# Meeting TraF: a three-helix surface and its partner

The target is the conjugal transfer protein TraF from Gemella, possibly one domain of it, and the binder is a 70-residue minibinder.

Target sequence: MSFFDYIKDFPLITSEQAEEKINKKEELVLFVGKATCSFCLIFAPKLYSVAKKEGITVHFVNSEDFSDSTLSAFRTKYKIKTVPGLLVARNGETKVVCDSSLSEEDITNFIK

Starting binder sequence: ETALERLFRAALEPMRGKLEQGQNVMKPYRIAVNRLYNGYRRAGRLERFFRFMERIRREYPLFARVFDSN

The predicted pose of the binder on its target:
């Protein structure tokens, strides 16, 4: 299966839309990544599996969308230093991990 | 292969020589990607963008540092 086969079910949003969700205190599980990154190709299948098993909606921001003018500022603000990035937001509080080696169990525990 | 994809490959080829000479190609790379992405986004064909870029990663291993940057 290709990278797109995993992310096609993740709603694609811009960094501005992601920040709007955080500011409105919506719950958000966000994957930041790109099809050219080998580590994203490792991470995406695991995240997809967790999302399906747990009934979680994962949103996707394409880090190769160079027309997303707020992406750099968003990544700096939320400390998304590398891709794949996984951000979880609840009630305006955020946590982030950038680690493609996380197991499905680790991803599940991070999202909970 | 689409005209957008052919143009993208044509843009990448001169960058290959520059990378071999140790030159930074990030600016022309971003321009090329942006043209491709916007073309497919306007056409409602983002599936094709993502599948093509995954192929590009495999076909152009010399660009690995460019692809894995950011």
């Amino acid at each position: 299966m290709s990278f797109f086969d995993y992310i096609k079910d993740f709603p694609l949003i811009t960094s501005e839309q992601a920040e709007e969700k955080i500011n409105k205190k919506e719950e958000l599980v966000l994957f930041v990544g790109k099809a050219t990154c080998s580590f994203c190709l490792i991470f995406a299948p695991k995240l997809y599996s967790v999302a399906k098993k747990e009934g979680i909606t994962v949103h996707f921001v394409n880090s190769e969308d160079f027309s997303d003018s707020t992406l750099s500022a968003f990544r700096t603000k939320y400390k998304i230093k590398t891709v794949p990035g996984l951000l979880v937001a609840r009630n305006g509080e955020t946590k982030v991990v950038c680690d493609s080696s996380l197991s499905e169990e680790d991803i599940t525990n991070f999202i909970k | 292969e689409t005209a957008l994809e052919r143009l993208f490959r044509a843009a990448l080829e001169p960058m290959r020589g520059k990378l071999e000479q140790g030159q930074n190609v990030m600016k022309p790379y971003r321009i090329a990607v942006n043209r491709l992405y916007n073309g497919y986004r306007r056409a409602g064909r983002l599936e094709r963008f993502f599948r093509f870029m995954e192929r590009i990663r495999r076909e152009y291993p010399l660009f690995a540092r460019v692809f894995d940057s950011n």

Everything I describe, from the contacts to the changes in binding, was computed by a structure prediction model, not measured, and real binding may differ.

## Helices 2 and 3 on the target's Phe4 and Glu64

The first design carried four mutations at once: p.Tyr29Met, p.Glu47Met, p.Phe50Trp and p.Asn70Phe. In the parent, here the starting binder, Tyr29 on helix 2 hydrogen-bonded to the target's Glu64. On helix 3, Glu47 packed against the target's Phe4, while Phe50 sat among Phe4, Ile7, Phe60 and Asn62. At the chain end, the backbone of Asn70 hydrogen-bonded to the target's Arg75.

With these four mutations on the binder, predicted binding was far down versus the parent, which stayed as it was. The model could no longer place the interface with confidence, so there were no new contacts to read. One likely contributor is that methionine at 29 cannot replace tyrosine's side-chain hydrogen bond, but four changes came together and none can be singled out.

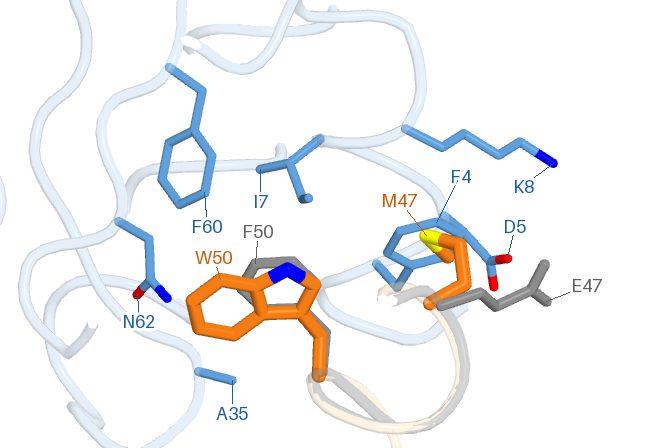
Close-up of p.Phe50Trp and p.Glu47Met laid onto the earlier design's pose, with the old side chains in gray, the new ones in orange and target residues including Phe4, Ile7, Phe60 and Asn62 in blue. Here and below, any dashes link polar atoms that lie close in one sampled model; the text goes by what most predictions agree on, which may be fewer bonds.

The next design had a single mutation, p.Asn34Thr, on helix 2. Asn34 lay at the margin of the interface, only grazing the target's Phe66 and Ser67.

The mutation p.Asn34Thr made predicted binding plainly stronger, and the design became the new parent. Yet Thr34 grazed the same two residues just as lightly. The contacts do not explain the gain.

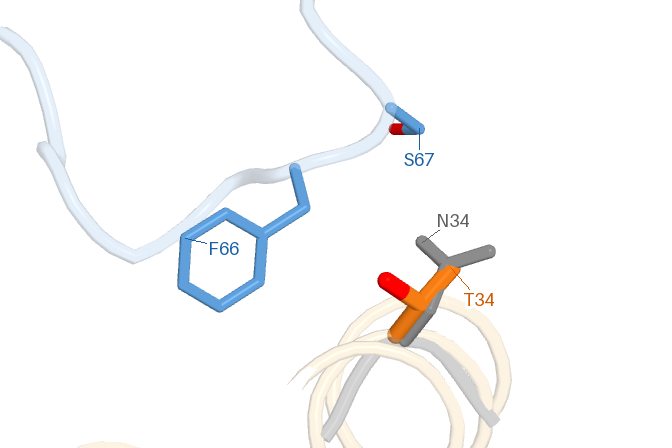
Close-up of p.Asn34Thr beside the target's Phe66 and Ser67.

Then came p.Arg57Tyr, on helix 3. The side chain of Arg57 hydrogen-bonded to the backbone of the target's Thr36 and packed on Thr36 and Ser38.

Modeling suggested that, upon p.Arg57Tyr, the binder retained its affinity for the target, and the parent was kept. Tyr57 packed on Thr36, Cys37, Ser38 and Leu41, and its side chain hydrogen-bonded to the backbone of Ser38. Elsewhere, the binder's Phe50 picked up packing on the target's Phe3, while the binder's Asp68 lost its hydrogen bond to the Ser38 backbone. Tyrosine, like arginine, offers both bulk and a polar group, which probably explains why the exchange was tolerated.

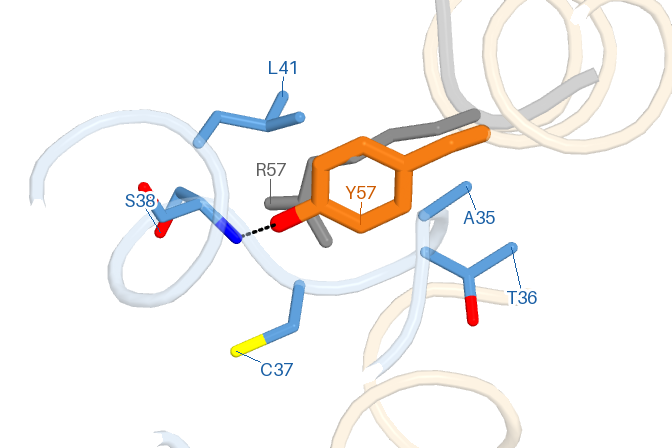
Close-up of p.Arg57Tyr with the target's Ala35, Thr36, Cys37, Ser38 and Leu41.

## The target's Phe66 and Phe4

Position 34 came up again, this time as p.Thr34Glu. The parent's Thr34 made only slight contact with the target's Phe66 and Ser67.

This mutation likely made the binder, relative to the parent, a much looser binder, and it was not carried forward. Curiously, Glu34 touched more than threonine had, packing on both Phe66 and Ser67. Phe50 also gained Phe3, but Glu54 lost its packing on Phe3, and the backbone of Ser69 lost its hydrogen bond to the target's Lys34. The likely trouble is a negative charge set against an aromatic ring, close to the target's own acidic Glu64 and Asp65. More contact did not mean better predicted binding.

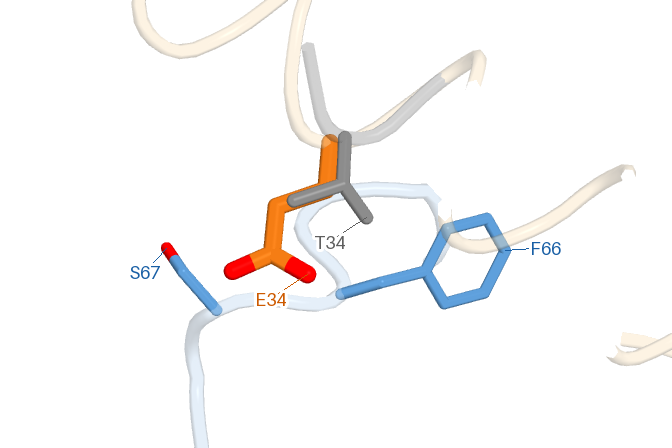
Close-up of p.Thr34Glu with the target's Phe66 and Ser67.

On helix 3, the next design carried p.Glu47Lys. Glu47 packed on the target's Phe4, its one listed contact.

With p.Glu47Lys engineered into this binder, the target was expected to find it a much looser partner. The parent stayed. Confidence in the modeled interface was lost, leaving no contacts for Lys47. The mutation reversed the side chain's charge, and that is the likeliest cause.

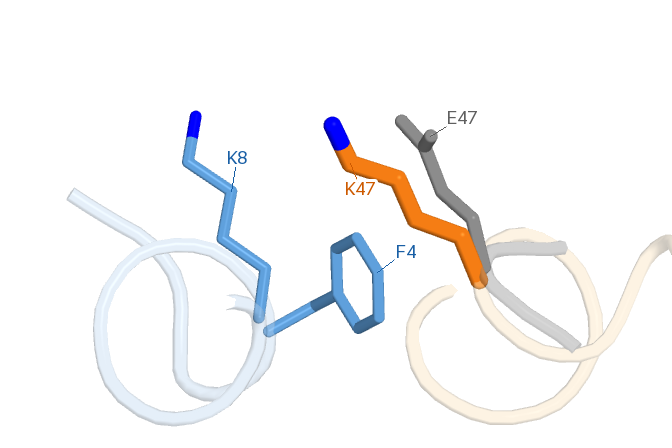
Close-up of p.Glu47Lys laid onto the earlier design's pose, with the target's Phe4 and Lys8.

The same position was then changed to leucine, p.Glu47Leu, again replacing the glutamate that packed on the target's Phe4. Leucine is greasy, and so is phenylalanine, so one might guess that they would get along.

Here p.Glu47Leu lowered predicted binding by a large margin, and the parent was retained. Again the model gave no trustworthy contacts for the new residue. Leucine has no charge at all, so the result is consistent with a need for glutamate's negative charge, although packing on Phe4 does not show what that charge does.

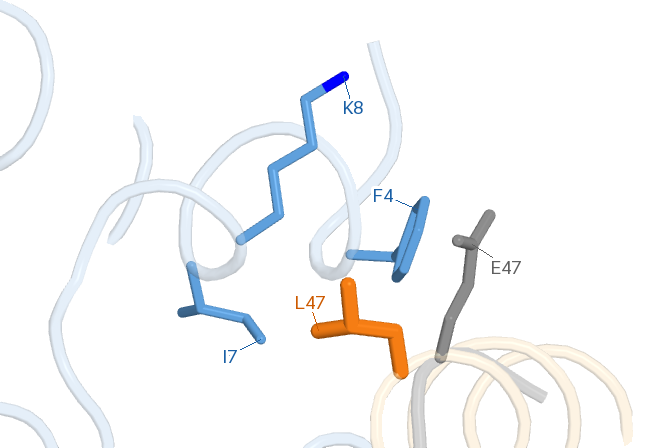
Close-up of p.Glu47Leu with the target's Phe4, Ile7 and Lys8.

## Helix 4 by Thr36, and back to helices 2 and 3

We move to helix 4 and p.Ala64Phe. Ala64 had no steady contact with the target.

With p.Ala64Phe on the binder, predicted binding was plainly up versus the parent, and this design took over as the parent. Phe64 packed on the target's Thr36. Nearby, Asp68 and Ser69 both gained packing on the target's Phe39, and Ser69 also reached Thr82. In exchange, Phe67 let go of Thr36, and the Ser69 backbone lost its hydrogen bond to Lys34. A large aromatic side chain probably covered surface that alanine was too small to reach.

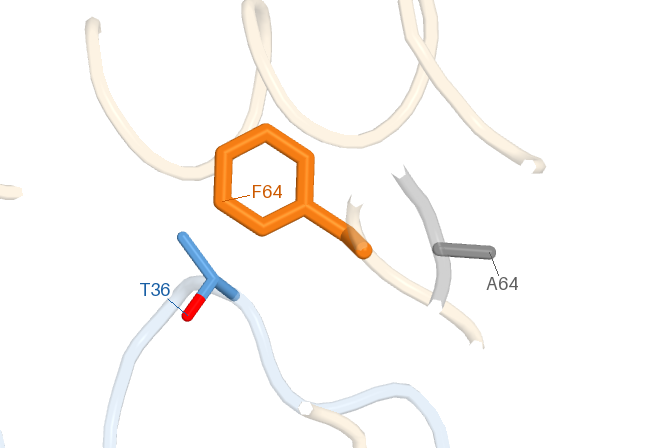
Close-up of p.Ala64Phe with the target's Thr36.

Back on helix 2, the next mutation was p.Tyr37His. Tyr37 packed on the target's Asp65.

The mutation p.Tyr37His made predicted binding no different, so the parent did not change. His37 still packed on Asp65, and the only listed loss was Arg57's packing on the target's Leu41. Both side chains are aromatic rings with polar character, which may be why one could stand in for the other.

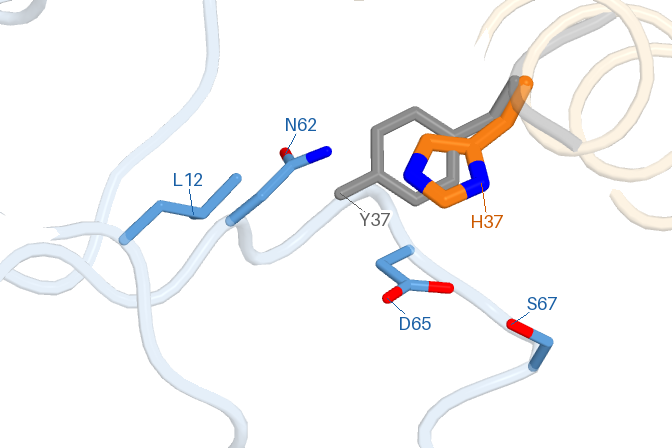
Close-up of p.Tyr37His with the target's Leu12, Asn62, Asp65 and Ser67.

On helix 3, p.Phe50Met replaced the ring that packed on the target's Phe4, Ile7, Phe60 and Asn62.

Modeling suggested that, upon p.Phe50Met, the binder lost much of its affinity for the target, and the parent remained in place. The predicted interface became too uncertain to read. Methionine is also hydrophobic, so greasiness alone seems not to be enough; the loss of the aromatic ring is the probable reason.

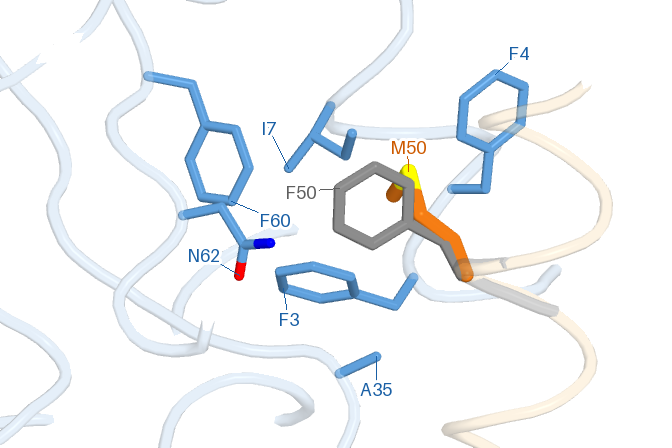
Close-up of p.Phe50Met laid onto the earlier design's pose, with the target's Phe3, Phe4, Ile7, Ala35, Phe60 and Asn62.

## The chain end and the middle of helix 3

The next design combined p.Asn24Asp, p.Phe49Tyr, p.Ser69Arg and p.Asn70Gln. Asn24, in a loop, had no steady target contact, and Phe49 only brushed the target's Asn62. Ser69 packed on Phe39 and Thr82 and shared a backbone-to-backbone hydrogen bond with Val83. Asn70's backbone hydrogen-bonded to Arg75.

Together these mutations likely made the binder, relative to the parent, a plainly tighter binder, and all four were carried forward. Asp24 still touched nothing steadily. Tyr49 lightly met Glu64 as well as Asn62, and Arg69 kept all of serine's contacts. Gln70 lost the hydrogen bond to Arg75 and made only faint contact with Lys34, Ser63, Arg75 and Val83. Tyr29 also gained packing on the target's Glu64. The contacts do not show which of the four mattered.

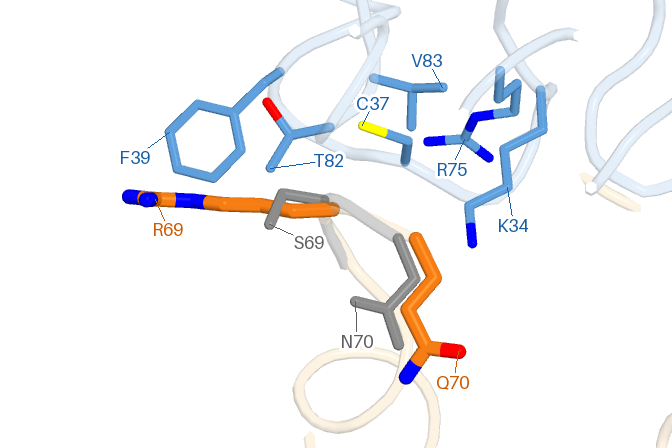
Close-up of p.Ser69Arg and p.Asn70Gln with the target's Lys34, Cys37, Phe39, Arg75, Thr82 and Val83.

Another foursome followed: p.Tyr29Met, p.Phe50Tyr, p.Arg51Lys and p.Glu54Lys. Tyr29 hydrogen-bonded to the target's Glu64 and packed on Glu64 and Phe66. Phe50 now packed on Phe3, Phe4, Ile7, Phe60 and Asn62. Arg51 hydrogen-bonded to Ser2, packed on Phe4 and formed a salt bridge with Asp5. Glu54 packed on Ser2, Phe3 and Leu41, and its side chain hydrogen-bonded to the backbone of Phe3.

With this set engineered into the binder, the target was expected to find it a much looser partner, and the parent held. No reliable contacts survived in the model. Reversing the charge at Glu54 is one plausible source of trouble, but the four effects cannot be separated.

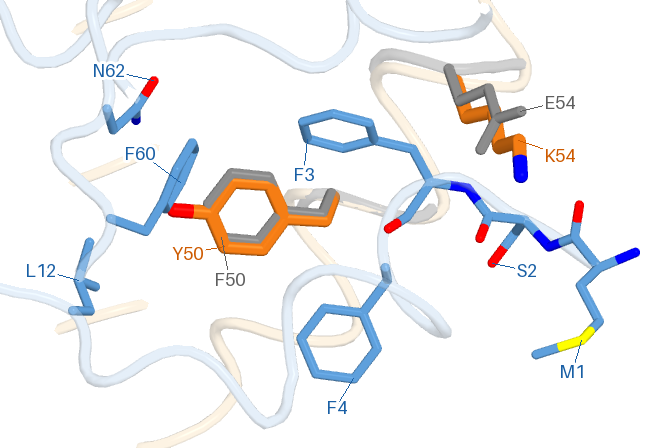
Close-up of p.Phe50Tyr and p.Glu54Lys laid onto the earlier design's pose, with target residues including Ser2, Phe3, Phe4, Phe60 and Asn62.

Position 47 returned with p.Glu47Asp, a shorter side chain of the same charge. The parent's Glu47 still packed on the target's Phe4.

Here p.Glu47Asp kept predicted binding steady, and the parent was unchanged. Asp47 packed on Phe4 as glutamate had, though Glu54 lost its packing on Phe3. Preserving the negative charge probably mattered more than preserving the length.

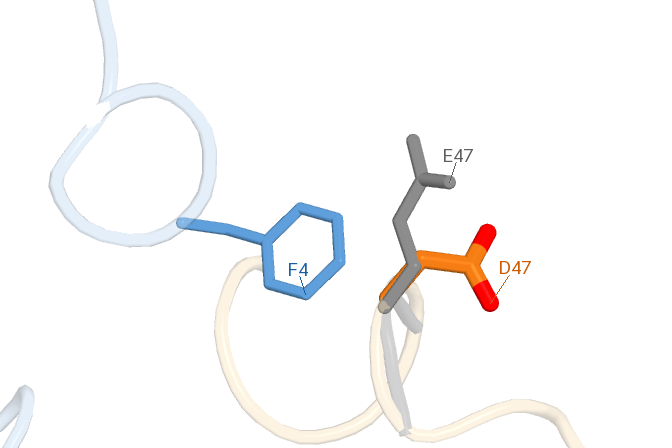
Close-up of p.Glu47Asp with the target's Phe4.

## From helix 3 to the chain end

The next design joined p.Met53Phe, p.Glu54Met, p.Phe64Gln and p.Arg69Met. Met53 and Phe64 both packed on the target's Thr36. Glu54 held Ser2, Phe3 and Leu41, including its hydrogen bond to the Phe3 backbone. Arg69 packed on Phe39 and Thr82 and paired with Val83, backbone to backbone.

With these mutations on the binder, predicted binding was far down versus the parent, which was retained. Phe53 still packed on Thr36, but Met54 kept only Leu41, and Gln64 had no steady contact. Met69 exchanged its earlier contacts for a backbone hydrogen bond to Lys34. There were gains: Tyr49 hydrogen-bonded to Glu64, Phe50 reached Ala35, and Phe67's backbone hydrogen-bonded to Thr36. But Tyr29 lost its packing on Glu64 and Phe66, and Phe50 lost Asn62. Methionine's lack of charge may explain the lost hydrogen bond at 54, though not the whole result.

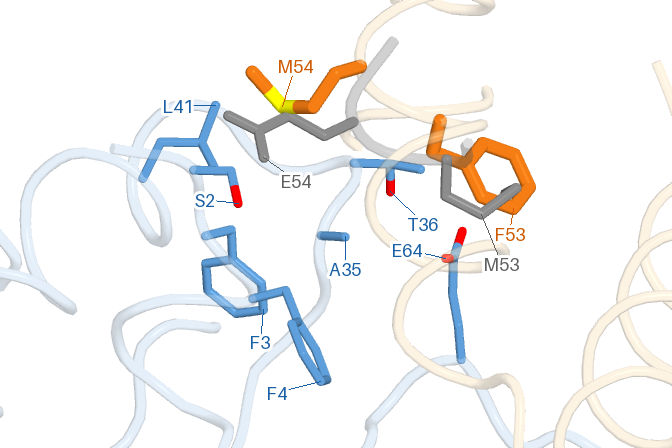
Close-up of p.Glu54Met and p.Met53Phe with target residues including Ser2, Phe3, Thr36 and Leu41.

Four more mutations came together in p.Tyr29Pro, p.Tyr37Trp, p.Arg51Phe and p.Glu54Tyr. Tyr29 bonded to and packed on Glu64, and also packed on Phe66; Tyr37 packed on Asp65. Arg51 held Ser2, Phe4 and Asp5, and Glu54 held Ser2, Phe3 and Leu41.

This combination made predicted binding much weaker, and the parent stood. Pro29 had no steady contact. Trp37 did well by itself, packing on Leu12, Asn62 and Asp65 and hydrogen-bonding to Asp65. Phe51 kept only Ser2, and Tyr54 only Leu41. Leu46 gained Phe4, Tyr49 a hydrogen bond to Glu64, and Phe50 Ala35, while Phe50 lost Asn62 and Arg69 lost Phe39 and Thr82. Phenylalanine has no charge with which to keep the salt bridge to Asp5, a likely part of the loss, but the mutations were not tested apart.

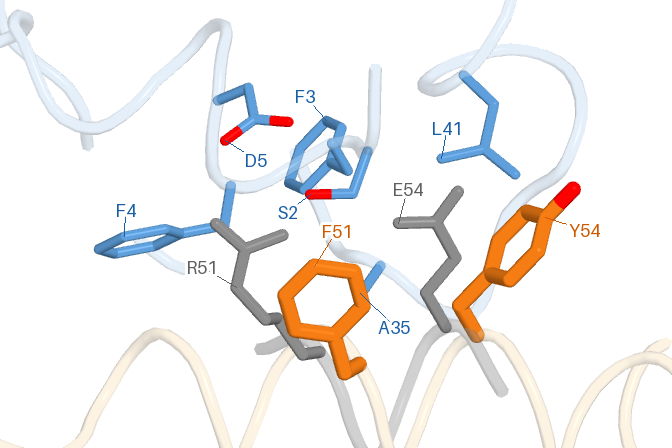
Close-up of p.Glu54Tyr and p.Arg51Phe with the target's Ser2, Phe3, Phe4, Asp5, Ala35 and Leu41.

The following design carried p.Thr34Trp, p.Tyr37Asn, p.Phe50Ile and p.Asp68Met. Thr34 grazed Phe66 and Ser67, Tyr37 packed on Asp65, and Phe50 filled its place among Phe3, Phe4, Ile7, Phe60 and Asn62. On helix 4, Asp68 packed on Cys37 and Phe39 and hydrogen-bonded to both the side chain and the backbone of Ser38.

Modeling suggested that, upon these mutations, the binder lost much of its affinity for the target; the parent was kept. The interface could not be modeled with confidence. Isoleucine removed the aromatic ring at 50, which may have contributed, but the blame cannot be divided.

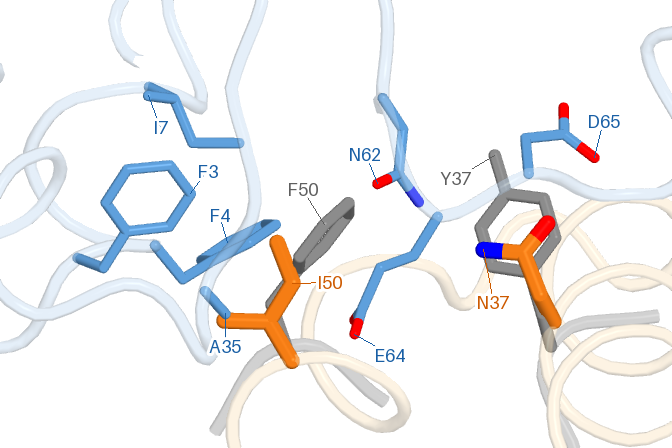
Close-up of p.Phe50Ile and p.Tyr37Asn with target residues including Phe3, Phe4, Ile7, Asn62 and Asp65.

## The target's Asn62 and Ser38

Next was p.Tyr49Leu on helix 3. Tyr49 made light contact with the target's Asn62 and Glu64.

The mutation likely made the binder, relative to the parent, a plainly looser binder, and was not adopted. Leu49 had no steady contact. Arg41 gained a hydrogen bond to the target's Ser67, but Phe50 lost its packing on Phe3. Leucine lacks tyrosine's ring and polar group, a poorer match for polar neighbors.

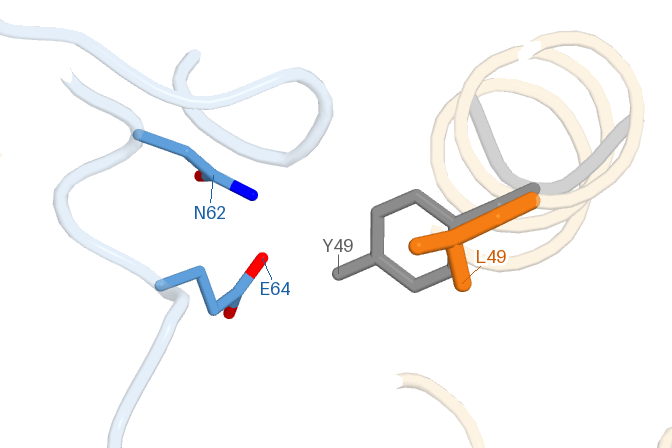
Close-up of p.Tyr49Leu with the target's Asn62 and Glu64.

Then p.Asp68Asn tested helix 4. Asp68 packed on Cys37 and Phe39 and hydrogen-bonded to Ser38 through both that residue's side chain and its backbone.

With p.Asp68Asn engineered into this binder, the target was expected to find it an unchanged partner, so the parent stayed. Asn68 kept both hydrogen bonds and the packing on Phe39, losing only Cys37. Asparagine is polar too, so the negative charge seems dispensable here.

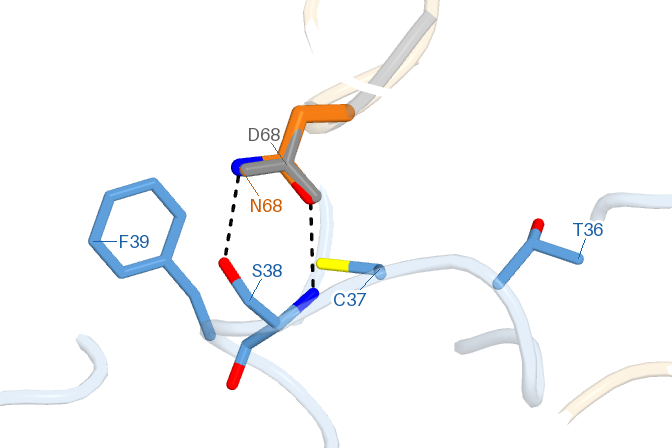
Close-up of p.Asp68Asn with the target's Thr36, Cys37, Ser38 and Phe39.

## The best design

The overall best was the design that brought in Asp24, Tyr49, Arg69 and Gln70 on top of Thr34 and Phe64. It was predicted to bind far better than the starting binder, with a confidently modeled interface.

Final binder sequence: ETALERLFRAALEPMRGKLEQGQDVMKPYRIAVTRLYNGYRRAGRLERYFRFMERIRREYPLFFRVFDRQ

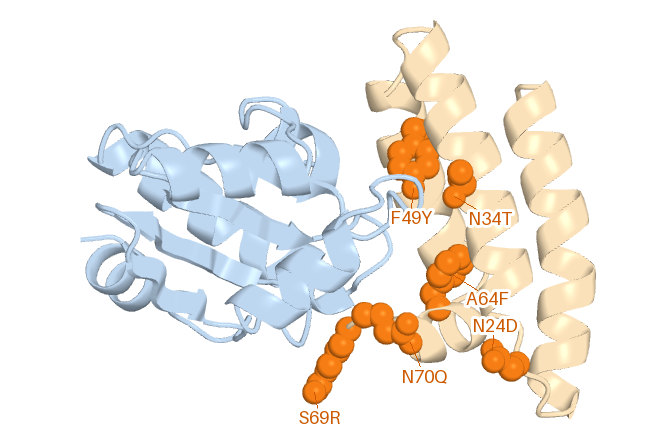
The whole final complex, with the target in pale blue, the binder in pale orange and the side chains that differ from the start shown as orange spheres.

## What this target wants from a binder

The predictions favor a phenylalanine at binder position 50, set among the target's Phe3, Phe4, Ile7, Phe60 and Asn62. Methionine failed there alone; tryptophan, tyrosine and isoleucine appeared only in failing groups, so the case against them is weaker. Position 47, beside Phe4, favors a negative charge: aspartate served as well as glutamate, while lysine and leucine each failed alone.

Around these, the model favored Phe64 over alanine against Thr36, and Tyr49 over leucine near Asn62 and Glu64. Whether Tyr49 improves on the original phenylalanine was never isolated. At position 34, near Phe66, threonine was favored over asparagine, and glutamate is best avoided.

Some positions looked flexible. Arginine or tyrosine suited 57, tyrosine or histidine suited 37, and aspartate or asparagine suited 68, where hydrogen bonding to Ser38 persisted.

Tyr29, Arg51 and Glu54 form polar contacts with Glu64, with Ser2 and Asp5, and with the Phe3 backbone, respectively. Every design that changed any of them was predicted to be far worse, but always with other mutations present. Keeping them is the cautious reading, not a proven rule. The same doubt covers the gain from Asp24, Tyr49, Arg69 and Gln70, which the predictions support only as a set.